Varying a minibinder against a DUF4280 domain-containing protein

The target is a DUF4280 domain-containing protein from Actinomycetes: MPAVLTTGASIGCGHGGTVRLQPGQRTALVAGAAVLARGDLEGKPITNCGQTGPGFVPCTLVASVTGGASVTLRVGGRPALLATVTGLTNGNPPGVLTVLDPGQTSLSAT

The starting minibinder has 93 residues: DSGNLYQLQPVVPEENVKDVIKILKKHGVKYNVYGDDAVVVKLKDKEQMKKVAREVLDFIKKYAPDGKLFLTVKDENGNLIVYTLDEIPEFLQ

The two are predicted to dock like this:
């Protein structure tokens, strides 16, 4: 059962970059970190993407989220995001979001 | 100038993707589709960027109001700057 994502998570672009997380709500916390919900990742900056060189465009933000929303857990009226989250970046070729560290393991959901 | 990068990425619901692609085909621009809802467009110059970005923006505002649009350009120092849907009209001025 996948872990629930919080602002303490590490989410990568697949090219060495990481997403700078910010909470979309502050009432549901796990170990002091806000739970991420659907809508919280889109548009968030990516730093340190290593996709450089001629013909490449490095990832600089999350463009879309395509999966990994809980069907059982909502926070602030929106589905919580899980360690199964996936999506695409604005890089060229686009990066694929990968959870490197969910940031906590005490709360899991479907 | 030397910052010849104009990349447009509309993100719309799957039912609107075909109409975005029709706009891109009308302008003869190169594009790729990723996943269910992301289209990446490379535009060759500022004039093509203005025409295509304006038409795609107008489509999204009218027919896909929950859609997103990202325009990536390289500034004169080589830095990448991304404009979102709400910022693009001022940039196109």

The site on the target combines strand residues (Ala63, Ser64, Thr66, Leu88 and Thr89) with loop residues from Thr52 to Val62 and from Asn90 to Pro94. It offers nonpolar side chains, small polar ones and exposed backbone, and the binder faces it with its own strands. All the complexes here are computed models, so every contact and binding outcome is a prediction and not a measurement.

Each step makes one or more replacements in the incumbent, the best binder design so far.

Step 1. With p.Gln9His on the binder, predicted affinity decreases relative to the starting design. Gln9, on the binder's first strand, forms a hydrogen bond with the backbone of target Thr89, whereas the histidine variant cannot be placed reliably. Histidine can also form hydrogen bonds, but its shorter, stiffer side chain may not reach the same spot.

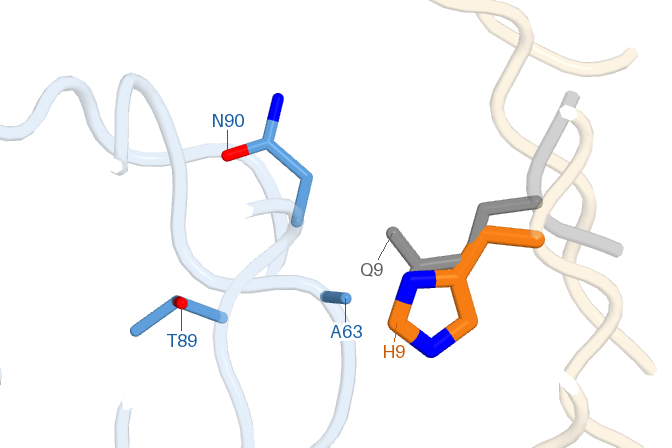
The site of p.Gln9His, with the old side chain in gray, the new one in orange, and target Ala63, Thr89 and Asn90 in blue. Each close-up shows one of several predicted models, with close polar atoms joined by dashes; the text follows the consensus of the predictions, so the two can differ.

Step 2. Predicted affinity after p.Asp37His stands above that of the incumbent. Asp37, on the binder's third strand, only grazes target Ser64 and Thr66. Histidine forms a hydrogen bond with Ser64 and lies against target Thr66 and Leu88. A ring with polar edges probably suits this partly nonpolar patch better than a small charged group does. His37 is carried forward.

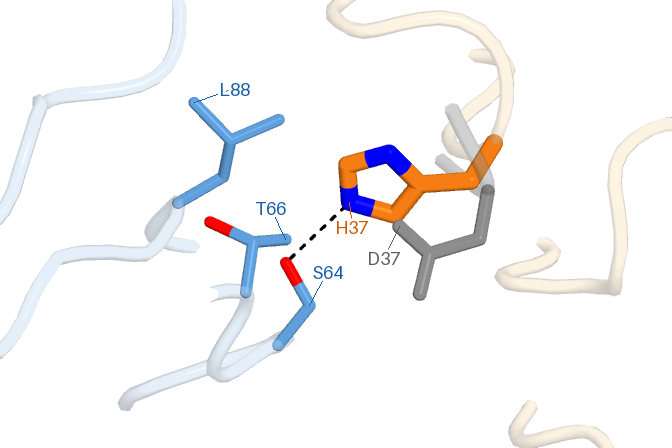
The p.Asp37His replacement beside target Ser64, Thr66 and Leu88.

Step 3. The combination p.Gln7Val/p.Gln9Asp/p.Lys42Ser is a large predicted loss for binding. In the incumbent, first-strand Gln7 hydrogen-bonds to target Asn92 and the backbone of Asn90. Binder Gln9 bonds to the target backbone at Thr89, and third-strand Lys42 does so at Gly55. All these side chains change together and the variant has no dependable placement, so the loss cannot be assigned to any one.

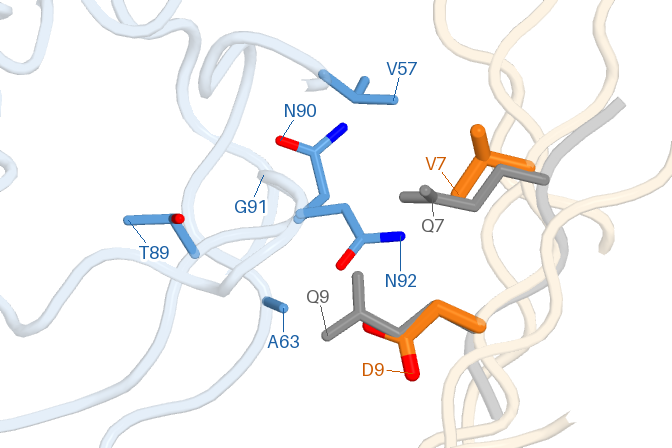
The p.Gln7Val and p.Gln9Asp replacements, overlaid on the earlier pose near target Val57, Thr89, Asn90 and Asn92.

Step 4. With p.Gln9Val/p.Phe70Met/p.Val82Leu, modelled affinity decreases sharply relative to the incumbent. Phe70, on the binder's fourth strand, rests against target Leu61 and Ala63, and fifth-strand Val82 also meets Leu61. Their replacements stay nonpolar but change shape, while a valine side chain cannot make Gln9's hydrogen bond. Either effect could matter, and the modelled complex is too uncertain to separate them.

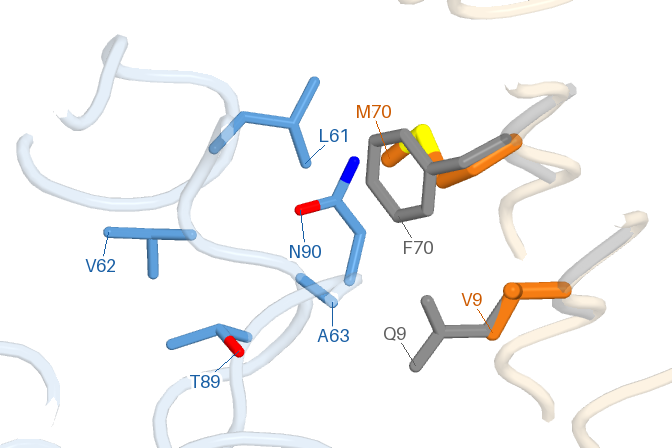
The p.Gln9Val and p.Phe70Met replacements, set on the earlier pose with target Leu61, Ala63, Thr89 and Asn90.

Step 5. Computed affinity after p.Gln7Val alone stands far below that of the incumbent. Valine has no amide to keep the hydrogen bonds to target Asn90 and Asn92, and no convincing bound arrangement emerges. In this version of the binder, those polar contacts appear to be important.

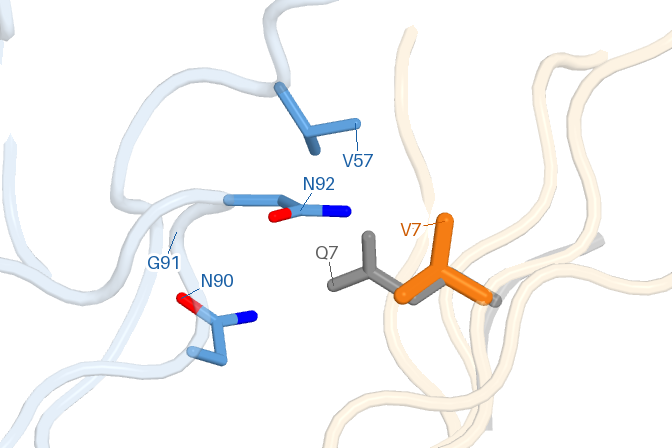
The p.Gln7Val replacement on the earlier pose, near target Val57, Asn90, Gly91 and Asn92.

Step 6. The replacement p.Tyr34Arg is a large loss for predicted binding. Tyr34, on the binder's second strand, lies against target Pro94, and aromatic rings commonly pair well with proline. The arginine variant has no reliable placement, plausibly because a flexible, charged chain is a poor substitute for that broad face.

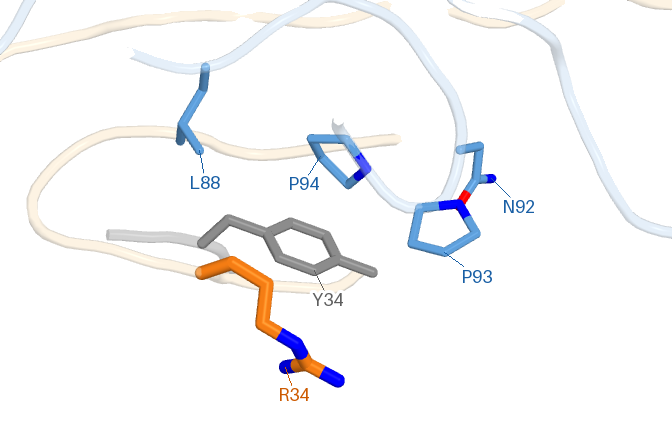
The p.Tyr34Arg replacement, superimposed on the earlier pose beside target Leu88, Asn92, Pro93 and Pro94.

Step 7. With p.Gln9His, now on the binder carrying His37, predicted affinity decreases steeply relative to the incumbent. Here Gln9 touches target Asn90 as well as bonding to the Thr89 backbone, and the histidine variant's position is again unresolved. The same direction in both backgrounds suggests that glutamine's reach and geometry matter.

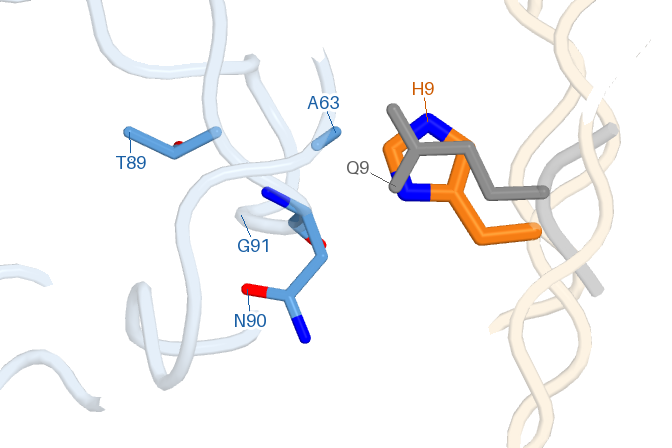
The p.Gln9His replacement with target Ala63, Thr89, Asn90 and Gly91.

Step 8. Expected affinity after p.Gln7Val/p.Gln9His/p.Lys42Ser stands far below that of the incumbent. As in step 3, the side chains bonding to target Gly55, Thr89, Asn90 and Asn92 are all replaced, and no new contacts can be trusted. Val7 and His9 are each unfavorable alone, so this says little about Ser42.

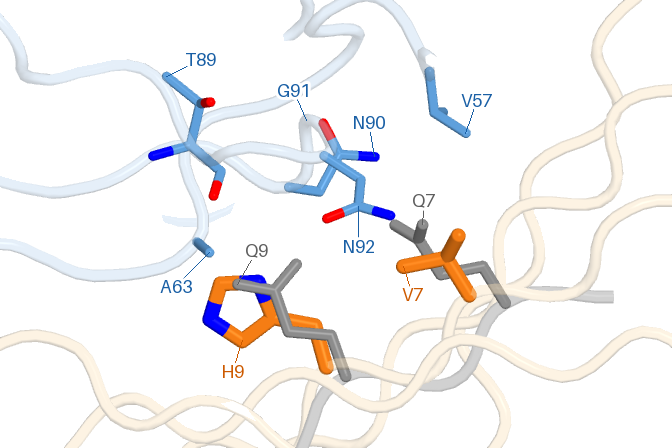
The p.Gln9His and p.Gln7Val replacements near target Val57, Thr89, Asn90 and Asn92.

Step 9. The replacement p.His37Gln is a predicted loss for binding. Glutamine only brushes target Thr66, giving up the hydrogen bond to Ser64 and the contact with Leu88. Elsewhere, binder Thr72 gains a hydrogen bond to target Asn90, while binder Gln7 no longer nestles against target Asn92. With aspartate and glutamine both behind histidine, polarity alone seems insufficient here.

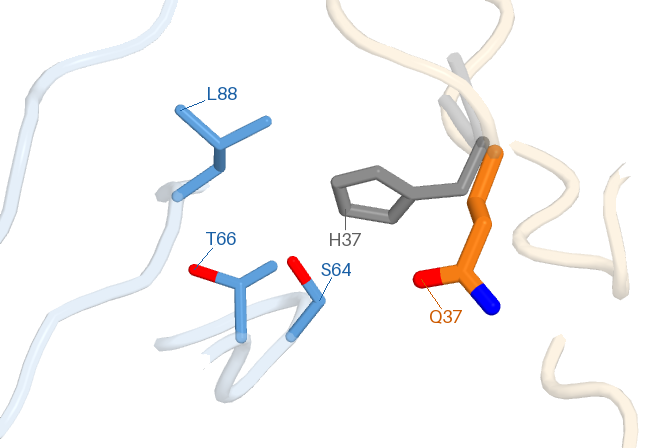
The p.His37Gln replacement facing target Ser64, Thr66 and Leu88.

Step 10. With p.His37Phe/p.Phe70Asp/p.Leu80Ile, computed affinity decreases greatly relative to the incumbent. Phenylalanine keeps a ring at binder position 37 but cannot bond to target Ser64. Aspartate brings a charge to the position facing nonpolar target Leu61 and Ala63, and isoleucine reshapes the fifth-strand residue that meets target Pro58. The variant cannot be placed with confidence, and any of these could contribute.

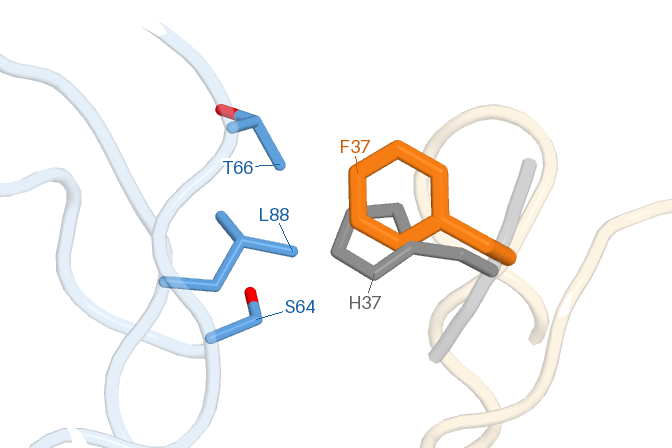
The p.His37Phe replacement, laid over the earlier pose by target Ser64, Thr66 and Leu88.

Step 11. Predicted affinity after p.Gln7Val/p.Lys42Ser/p.Gln48Leu stands far above that of the incumbent. Binder Val7 trades glutamine's hydrogen bonds for close contact with target Val57 and Asn92. Binder Ser42 gives up the bond to target Gly55 and only skims Asn92, while position 48, in the binder's second helix, has no lasting target contact before or after. Other binder residues adjust: Leu5 shifts from target Val57 to Gly55, Thr72 settles against Val57, and Lys74 bonds to the backbone of target Thr52. Binder Gln9 and Val40 lose their packing with target Asn90 and Asn92, respectively. A better fit to the target loop around Val57 may explain why valine, unfavorable alone, is now accommodated. Unlike steps 3 and 8, this variant both keeps Gln9 and adds Leu48, so no single replacement earns the credit. All three are carried forward.

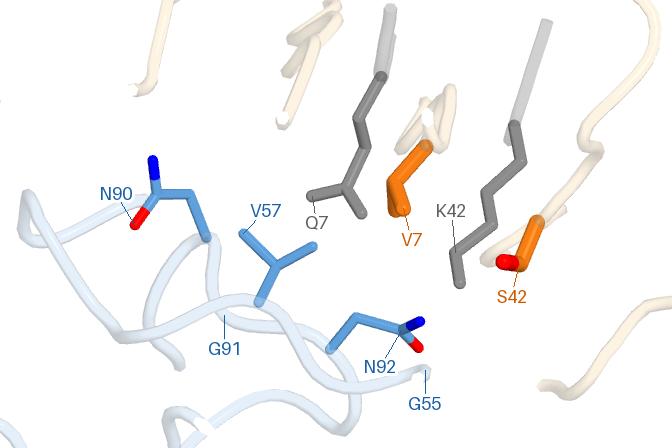
The p.Gln7Val and p.Lys42Ser replacements among target Gly55, Val57, Asn90 and Asn92.

Step 12. The replacement p.Val7Leu is a large loss for modelled binding. Binder Val7 sits against target Val57 and Asn92, while the leucine variant finds no clear placement. Both residues are nonpolar, so shape is the likely issue: leucine is longer and branches farther out, which may not suit the rearranged interface.

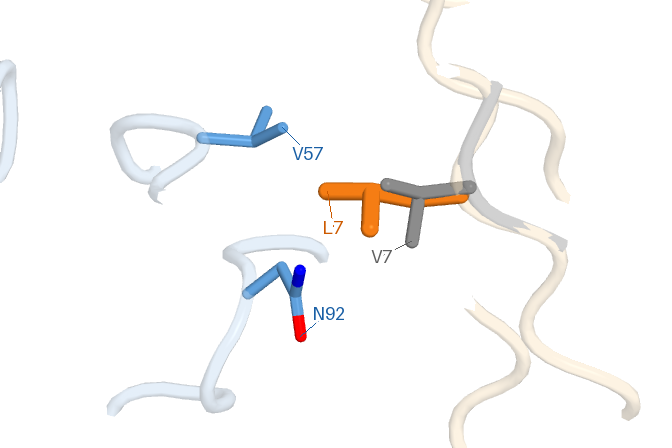
The p.Val7Leu replacement, overlaid on the earlier pose with target Val57 and Asn92.

Step 13. With p.Leu5Asn, predicted affinity decreases sharply relative to the incumbent. Leu5, on the binder's first strand, covers target Gly55, where the lack of a side chain allows a close approach. Asparagine is similar in size but polar, and may be costly to bury there. Its own contacts remain uncertain.

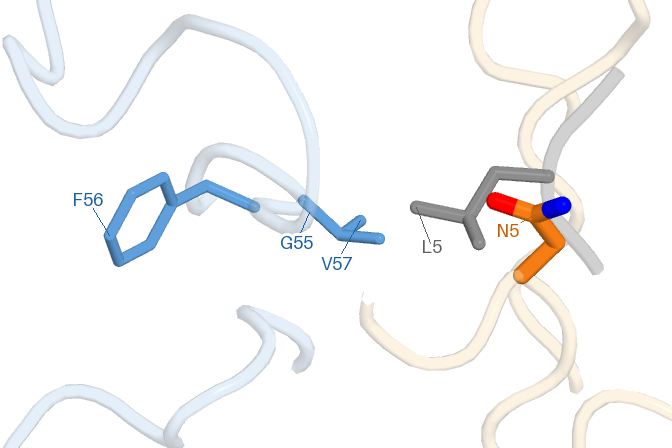
The p.Leu5Asn replacement next to target Gly55, Phe56 and Val57.

Step 14. Modelled affinity after p.Phe70Tyr stands above that of the incumbent. Tyrosine preserves the ring's contact with target Leu61 and Ala63 and adds a hydrogen bond to the Ala63 backbone. The added hydroxyl is the only chemical difference, making that bond the likely source of the gain. Tyr70 is carried forward.

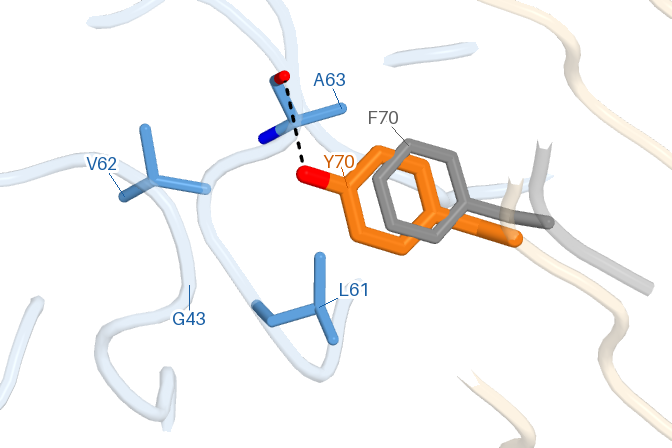
The p.Phe70Tyr replacement with target Gly43, Leu61, Val62 and Ala63.

Step 15. The replacement p.Leu5Pro is a large predicted loss for binding. It removes the leucine that meets target Gly55 and leaves no trustworthy complex. Proline also lacks a backbone amide hydrogen and fits poorly in strands, so it may distort the binder itself.

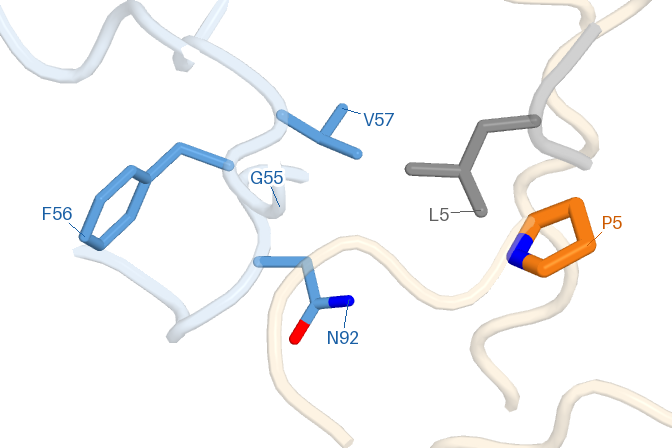
The p.Leu5Pro replacement near target Gly55, Phe56, Val57 and Asn92.

Step 16. With p.Lys61Glu, expected affinity decreases greatly relative to the incumbent. Binder Lys61 lies in the second helix and makes no consistent contact with the target, yet the charge-reversed variant has no reliable placement. The contacts do not explain this result.

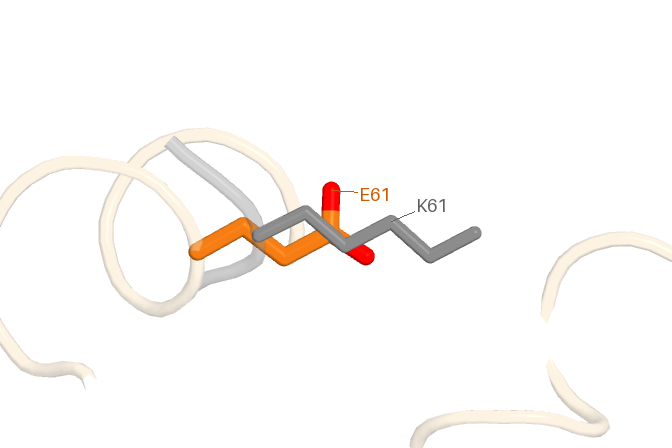
The p.Lys61Glu replacement, with no target residue near enough to show.

Step 17. Computed affinity after p.Lys74Ile stands far below that of the incumbent. Lys74, on the binder's fourth strand, hydrogen-bonds to the backbone of target Thr52, Gly53 and Phe56 and lies along Val57. The isoleucine variant's position is unresolved. Isoleucine offers nonpolar surface but lacks lysine's reach and amino group, which this loop probably needs.

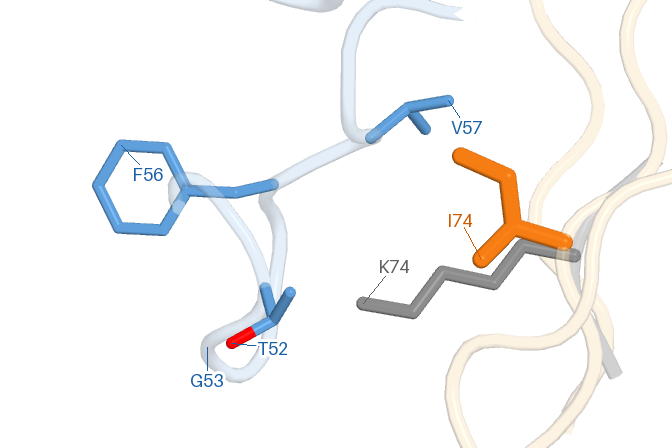
The p.Lys74Ile replacement, set on the earlier pose beside target Thr52, Gly53, Phe56 and Val57.

The best design of the series is the one from step 14: DSGNLYVLQPVVPEENVKDVIKILKKHGVKYNVYGDHAVVVSLKDKELMKKVAREVLDFIKKYAPDGKLYLTVKDENGNLIVYTLDEIPEFLQ

It differs from the start by p.Gln7Val/p.Asp37His/p.Lys42Ser/p.Gln48Leu/p.Phe70Tyr. Its predicted binding is far better than that of the starting design, and its interface is modelled with confidence.

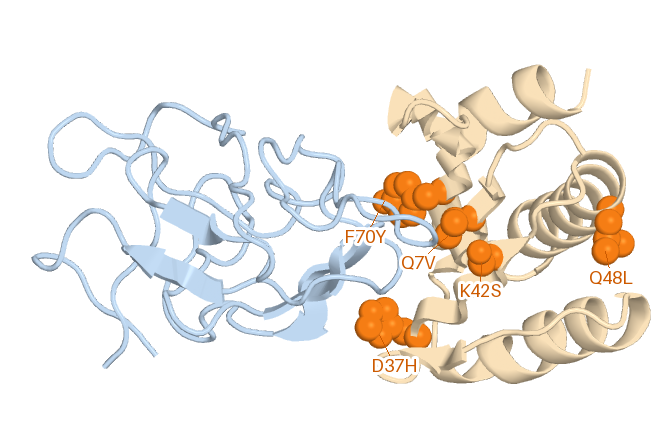
The whole final complex, with the target in pale blue, the binder in pale orange and the side chains that differ from the start as orange spheres.

For this target, the predictions favor a binder that pairs hydrogen bonds to exposed backbone with closely fitted nonpolar contacts. Against the target's strands, that means glutamine at binder position 9 to reach the Thr89 backbone, and rings that can also hydrogen-bond: histidine at 37 for target Ser64, Thr66 and Leu88, and tyrosine at 70 for target Ala63 and nearby Leu61.

Against the target's loops, the predictions favor lysine at binder position 74 for the backbone of Thr52, Gly53 and Phe56, leucine at 5 over target Gly55, and tyrosine at 34 on target Pro94. Binder Val40, Thr72 and Leu80 complete the surface against target Pro94, Val57 and Pro58, respectively, though none is varied alone. Valine at binder position 7, beside target Asn92, is favored only in the company of Ser42 and Leu48, with Gln9 retained.

The predictions argue against histidine at binder position 9, aspartate or glutamine at 37, asparagine or proline at 5, leucine at 7, arginine at 34 and isoleucine at 74. They also disfavor glutamate at 61, so even a position without a visible target contact deserves care.